How does a small helical protein grip a surface where greasy side chains and exposed backbone lie among charges of both signs? That is the problem posed by this site on a GTP-binding protein from Methanomassiliicoccales.

The target sequence: MIIHVVGGFLGSGKTTLLIKIAERYIADGKKVTILVNEAGEIGVDGASISSNGLNAIQLQEGCICCTLSGTLQSTMRDIERELDPDVVIIEPTGLALPHKVRELIRGTVSEDEINTIGICDAMRFDKLREKKEDFMRMQLQRSDVLWINKIDAVDFEKVFEVSTWLRSICPNVPIFMVSGKTGEGLEEAFSKSLFL

The starting minibinder, 84 residues long: MSKEEIIEEVNEARRRAGRDLAYFKLTYENYRVDPGLVEAPGPENAKQELRELFEKFMKSGEAYIKAAEKYPEEFVELMERKLQ

In silico complex, binder last:
């Protein structure tokens, strides 16, 4: 199965982009399971999910760290055995580091491809960096690919500023410009980030 | 058109040119930092992609220059606002 771990700070638009990734795989005839922090955020009812080849599973939040790892591994084994999806897309809980989630899943199930997609919010970049820079770095470090989201809300100078900062965290990782709101840049980001 | 509408038209041309430059520059940098991205399209298709992105930037850049030449007072005011 193909596995994407979608990282990024809360409110970065990662849930919207996760749904866009799922829709792209469904359009390619793939059976997709998503693991999200809150199922209500995706705005999809159960009947629509089943008919579209999409399953949504809510990750349990607020667990003690040691039980969270075991819960994720058992959930992934259940998904593999019971749903047998072509693609699993994971939005980690707010405390889980995306690159550690990737490593935990590696060897838990039979994956064909796995990567971490790191989402950085260009619109809130200055505020978040001022208040939460260390946590932003932790969320984005060791990403396999980086997406600068909300490019519809900023000028190109901000995009260059964000990309320079991302290079300081992940110097050898490709960076794409996207808008979950308008769809701009998604085709290029998908072709270079997904396993289509 | 009002003065403000003209200033916004010039600014939109500026934004479009800058966006096209960003796509070109980021795509070039991505191929430089991750040579594996070249393998999927192949080297000649990657070069063609970069040419097309650069040509798109040249077209939007030309449109921006023409807008600035057509509305020189509004262009100067736009630039003064950006310095503040």
């Amino acid at each position: 199965m193909i596995i994407h771990v979608v990282g990024g700070f809360l409110g970065s638009g990662k849930t919207t982009l996760l749904i866009k990734i799922a829709e792209r795989y469904i359009a390619d005839g793939k059976k997709v399971t998503i693991l999200v922090n809150e199922a209500g955020e995706i705005g999809v009812d159960g009947a629509s999910i089943s008919s579209n080849g999409l399953n949504a599973i809510q990750l349990q939040e607020g667990c003690i760290c040691c039980t969270l790892s075991g819960t994720l591994q058992s959930t992934m084994r259940d998904i593999e055995r019971e749903l047998d999806p072509d693609v699993v897309i994971i939005e980690p809980t707010g405390l889980a580091l995306p690159h550690k989630v990737r490593e935990l899943i590696r060897g838990t199930v039979s994956e064909d491809e796995i990567n971490t997609i790191g989402i950085c919010d260009a619109m809130r970049f200055d505020k978040l960096r001022e208040k939460k820079e260390d946590f932003m770095r932790m969320q984005l470090q060791r990403s396999d690919v980086l997406w600068i989201n909300k490019i519809d809300a900023v000028d190109f100078e901000k995009v260059f500023e964000v990309s320079t900062w991302l290079r300081s965290i992940c110097p050898n990782v490709p960076i794409f410009m996207v808008s979950g709101k308008t769809g701009e840049g998604l085709e290029e980001a998908f072709s270079k980030s997904l396993f289509l | 058109m009002s003065k403000e509408e003209i200033i916004e038209e010039v600014n939109e041309a500026r934004r479009r040119a800058g966006r096209d430059l960003a796509y070109f520059k980021l795509t070039y940098e991505n191929y430089r930092v991750d040579p594996g991205l070249v393998e999927a399209p192949g080297p000649e298709n990657a070069k063609q992609e970069l040419r097309e992105l650069f040509e798109k930037f040249m077209k939007s850049g030309e449109a921006y220059i023409k807008a600035a030449e057509k509305y020189p007072e509004e262009f100067v005011e736009l630039m003064e606002r950006k310095l503040q």

Every structure and outcome here comes from computer prediction, with nothing measured at the bench.

The binder lays its first helix across target F160, P174, I175 and M177, between acidic D155, E157, E184 and E188 and basic R167 and K192. Residues numbered above 150 always belong to the target, and the others to the binder. Each design is made from the best so far, called the baseline, and only an improvement replaces it.

Binder K25 rests against target F160. Would you expect K25Y to loosen the binder's hold? No, the predicted hold tightens, and K25Y enters the baseline. Y25 also lies against F160, where an aromatic ring probably makes a better partner than a flexible, charged lysine.

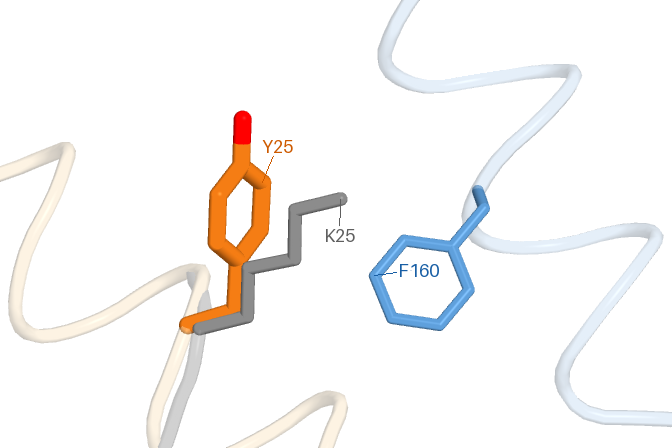
K25Y beside target F160, with the old side chain gray, the new one orange and the target's residues blue. In every panel, a dashed line is a polar contact in that particular model; the discussion ignores those that don't recur across predictions.

Binder L26 touches target M177. Is the L26Q design worse at binding than the baseline? Yes, it is predicted to be far worse. No reliable bound arrangement emerges, so its contacts cannot be read. A polar amide probably gives up water here without finding hydrogen bonds in return.

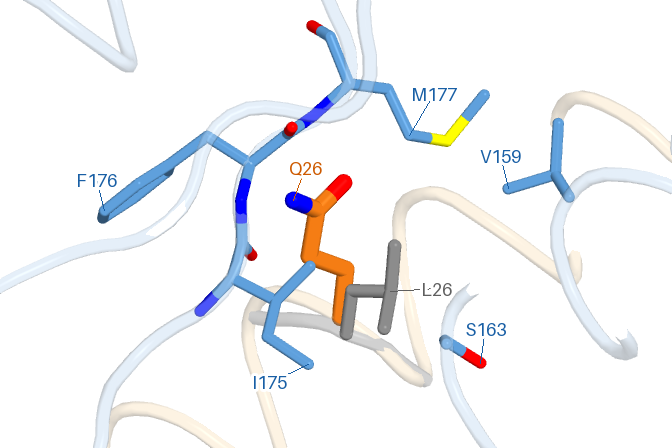
L26Q overlaid on the baseline pose, near target V159, I175 and M177.

Binder N30 sits against target P174 and I175 and hydrogen-bonds to the I175 backbone. Does N30F improve binding, or is it a liability? It is a severe predicted liability, leaving the binder's placement uncertain. Phenylalanine's side chain cannot form that hydrogen bond and may be too bulky to fit.

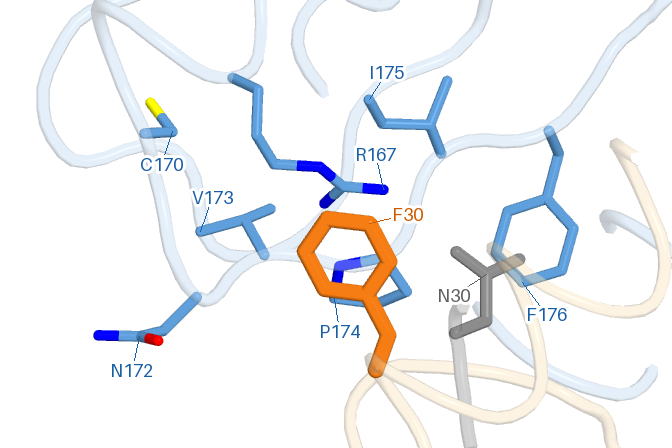
N30F overlaid on the baseline pose, near target R167, P174 and I175.

Binder R15 forms a salt bridge with target D155. True or false: R15I makes a weaker binder. False; computed binding barely shifts, and the baseline keeps R15. I15 only grazes D155, which suggests that this charge pair adds little in this setting.

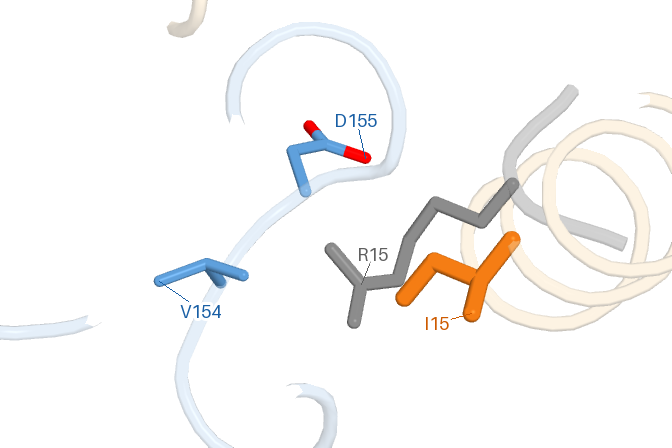
R15I beside target V154 and D155.

Binder R14 makes salt bridges with target D155 and E157. Should R14I be considered a gain-of-binding change? No, it loses predicted binding. I14 has no lasting contact with the target, and the R15–D155 and Y23–E184 links disappear, although A22, L26 and V33 gain packing. Arginine may help position the helix against this acidic edge.

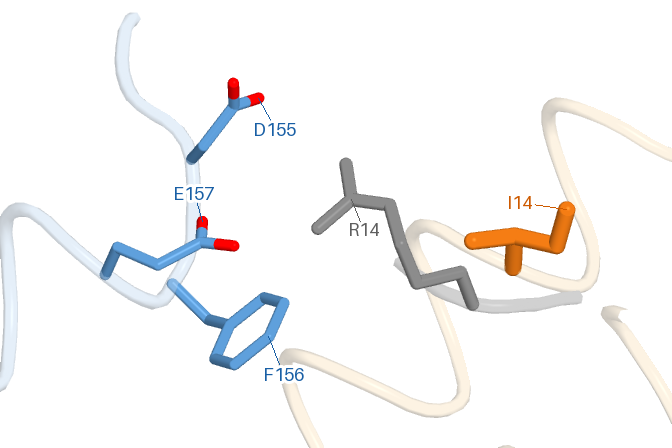
R14I beside target D155, F156 and E157.

Binder R19 leans on target M177 and pairs with the charge of E184. Would you expect R19E to loosen the hold? Yes, the modelled hold loosens drastically, with no trustworthy complex to inspect. A likely cause is that attraction to E184 turns into repulsion.

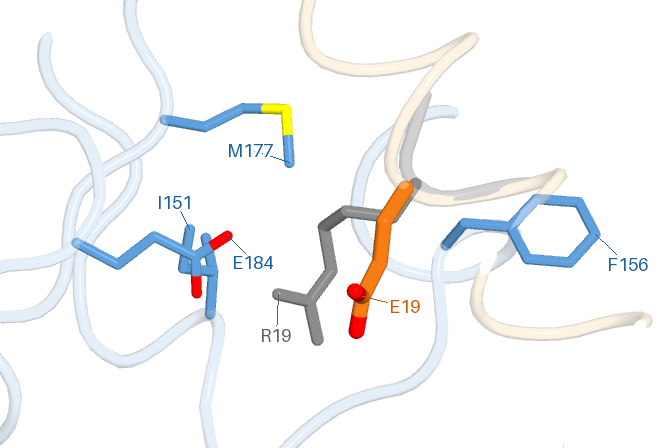
R19E overlaid on the baseline pose, near target F156, M177 and E184.

Binder L21 contacts target F160, while E29 just brushes R167. Is L21H+E29T worse at binding than the baseline? No, it is predicted to be equivalent, and neither change is kept. H21 still meets F160, T29 and N30 hydrogen-bond to R167, and L26 picks up I175. Extra contacts need not bring a net gain, though the two changes could also offset each other.

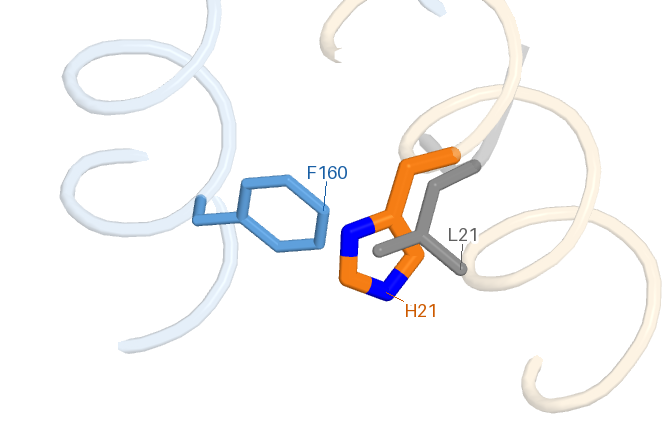
L21H beside target F160.

Binder E49 forms a salt bridge with target K192 but also lies near negatively charged E188. Does E49D improve binding, or is it a liability? Neither; it is computed to be neutral, so E49 stays. The shorter D49 makes no steady contact, and binder Y31 loses its hydrogen bond to K192. Lost attraction and relieved repulsion may roughly cancel.

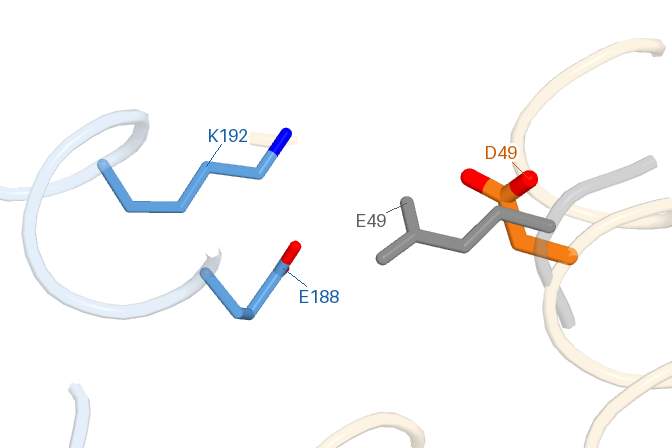
E49D beside target E188 and K192.

Binder A22 nestles against target F160 and M177, and Y25 lies on F160. True or false: A22Q+Y25K makes a weaker binder. True, it is predicted to be much weaker, with no dependable placement on the target. Y25K undoes an earlier gain, and glutamine may crowd the space that alanine fills, but their shares of the loss cannot be separated.

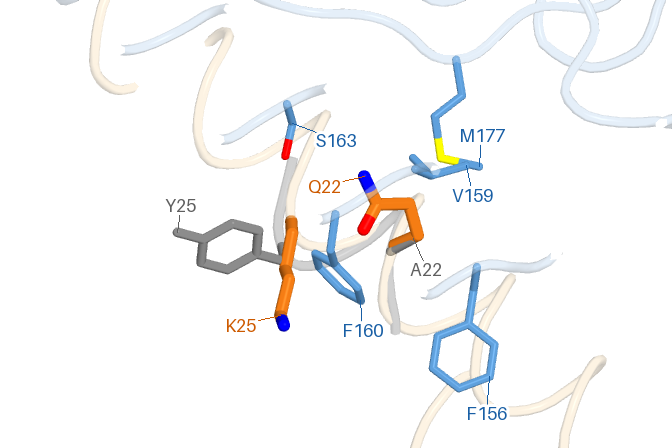
A22Q+Y25K overlaid on the baseline pose, near target V159, F160 and M177.

Binder E49 still lies near target E188 and pairs with K192. Should E49T count as a gain-of-binding change? No, its predicted effect is neutral, and the baseline stands. Like aspartate, threonine loses steady contact with the target, and the Y31–K192 hydrogen bond goes too. These polar links appear dispensable in this baseline.

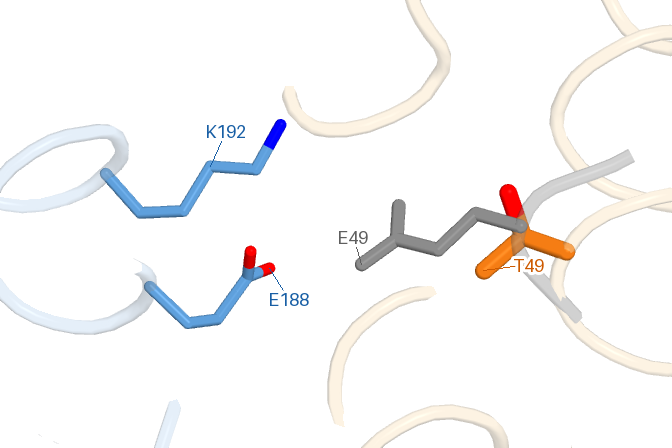
E49T beside target E188 and K192.

Binder G18 makes only glancing contact with target F156. Would you expect G18F to loosen the hold? No, the computed hold tightens, and G18F joins the baseline. F18 lies against E157. R15 and R19 now pack against F156, and R15 trades its D155 salt bridge for a hydrogen bond to the I151 backbone, while Y23 loses its packing with E184. The ring plausibly fills unused space, and replacing glycine may also steady the helix.

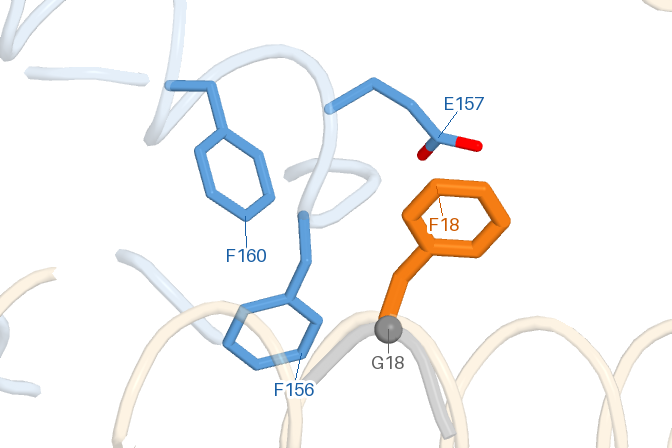
G18F beside target F156, E157 and F160.

Binder P41 and P43, in the second and third helices, have no consistent contact with the target. Is P41A+P43E worse at binding than the baseline? No, it is predicted to be better, and both changes carry forward. Neither new residue engages the target steadily. The E49–K192 salt bridge seen in earlier designs returns, but hardly explains the gain. Removing prolines may help the helices form, though neither change is tested alone.

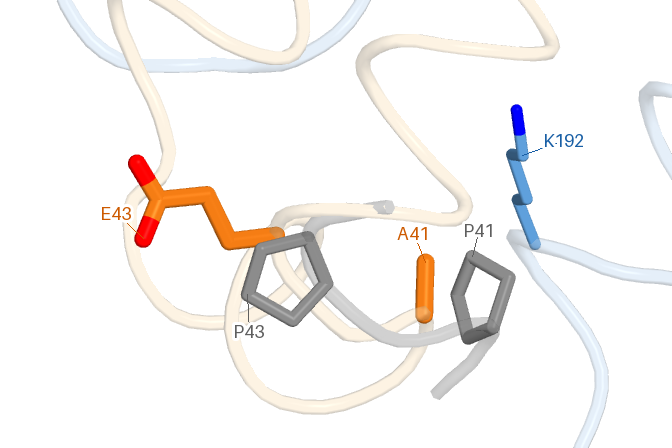
P41A+P43E shown with target K192.

Binder R19 now rests on target F156, and E49 pairs with K192 near E188. Does R19E+E49I improve binding, or is it a liability? It is a predicted liability. E19 still touches F156 but puts a negative charge near E184, and I49 has no stable contact. The L26–I175, Y31–K192 and D34–P174 contacts vanish. Repulsion from E184 would fit the result for R19E alone, although E49I may contribute.

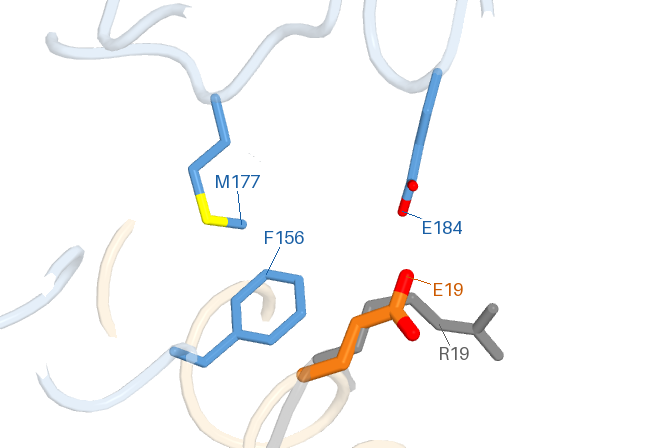
R19E beside target F156, M177 and E184.

Binder F18 lies against target E157, and L37 against P174 and K192. True or false: F18W+L37M makes a weaker binder. False; modelled binding hardly moves, and the baseline is retained. W18 keeps the E157 packing, adds a hydrogen bond to it and reaches F160, while M37 keeps leucine's partners. Both positions seem to accept similar side chains, at least together.

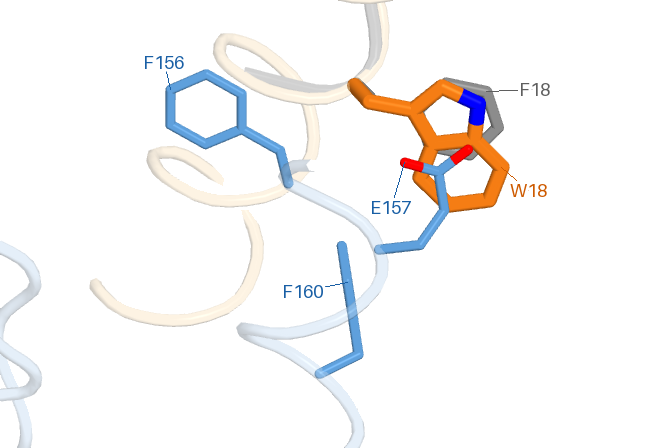
F18W beside target F156, E157 and F160.

Binder R19 touches target F156, while Y23 contacts M177 and hydrogen-bonds to E184. Should R19L+Y23F be considered a gain-of-binding design? No, it is predicted to lose binding. L19 meets M177, and F23 touches I151, M177, E184 and G185. Nearby, R14 and F18 take up F156 as R15 leaves it, R16 pairs with E184, and the F18–E157 and L21–F160 contacts are lost. The new contacts may not repay the loss of arginine's charge and tyrosine's hydroxyl, but neither change can be blamed alone.

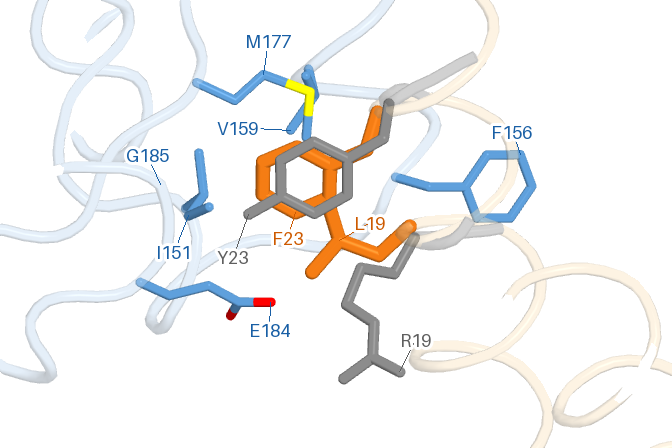
R19L+Y23F beside target I151, F156, M177 and E184.

Binder L26 sits against target I175 and M177. Would you expect L26V to loosen the hold? Yes, the predicted hold loosens greatly. V26 touches the same residues, but the Y31–K192, E49–K192 and D34–P174 contacts disappear, while R19 regains its salt bridge with E184. Valine is shorter and less suited to a helix. Taken with L26Q, this suggests that the position needs leucine's shape as well as its nonpolar character.

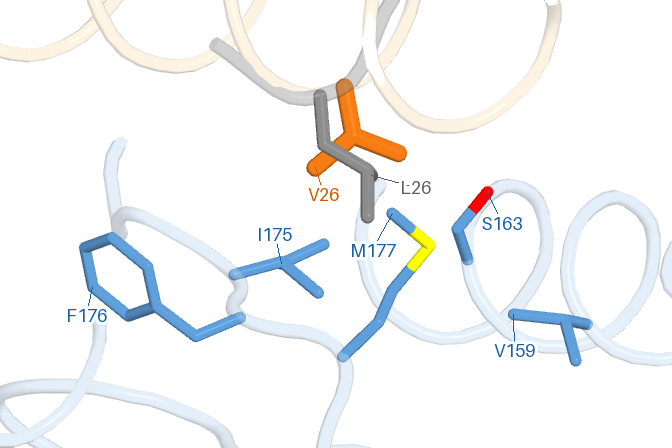
L26V beside target V159, I175 and M177.

The best design overall carries G18F+K25Y+P41A+P43E. It is predicted to bind far better than the start, and its interface is modelled with confidence.

Its sequence: MSKEEIIEEVNEARRRAFRDLAYFYLTYENYRVDPGLVEAAGEENAKQELRELFEKFMKSGEAYIKAAEKYPEEFVELMERKLQ

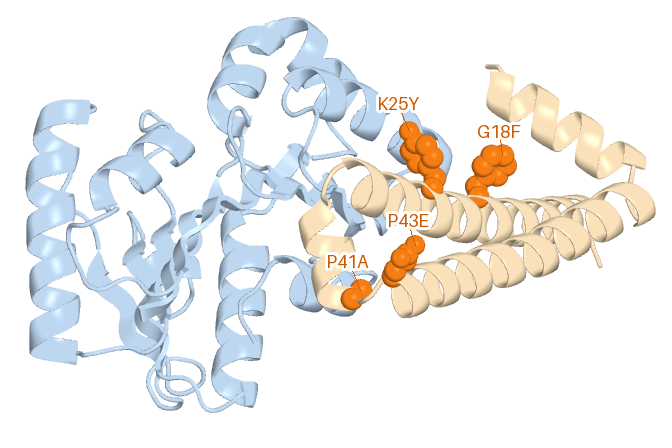
The final complex, with the target pale blue, the binder pale orange and the side chains that differ from the start as orange spheres.

For this target, the predictions favor a helix with a closely fitted nonpolar face: leucine at binder position 26 against target I175 and M177, tyrosine at 25 against F160, and probably a small residue at 22. They also favor asparagine at 30, which bonds to the I175 backbone, and an aromatic ring at 18 beside E157. Along the acidic edge, they support keeping arginine at 14 and 19 and, less certainly, tyrosine at 23. Away from the interface, they favor alanine at 41 together with glutamate at 43 over the prolines.

Binder positions 15 and 49 look more forgiving, as do 21, 29 and 37 in the combinations tried. The changes to avoid, by these predictions, are a polar or shorter side chain at 26, a bulky ring at 30, an acid at 19 and loss of the positive charge at 14.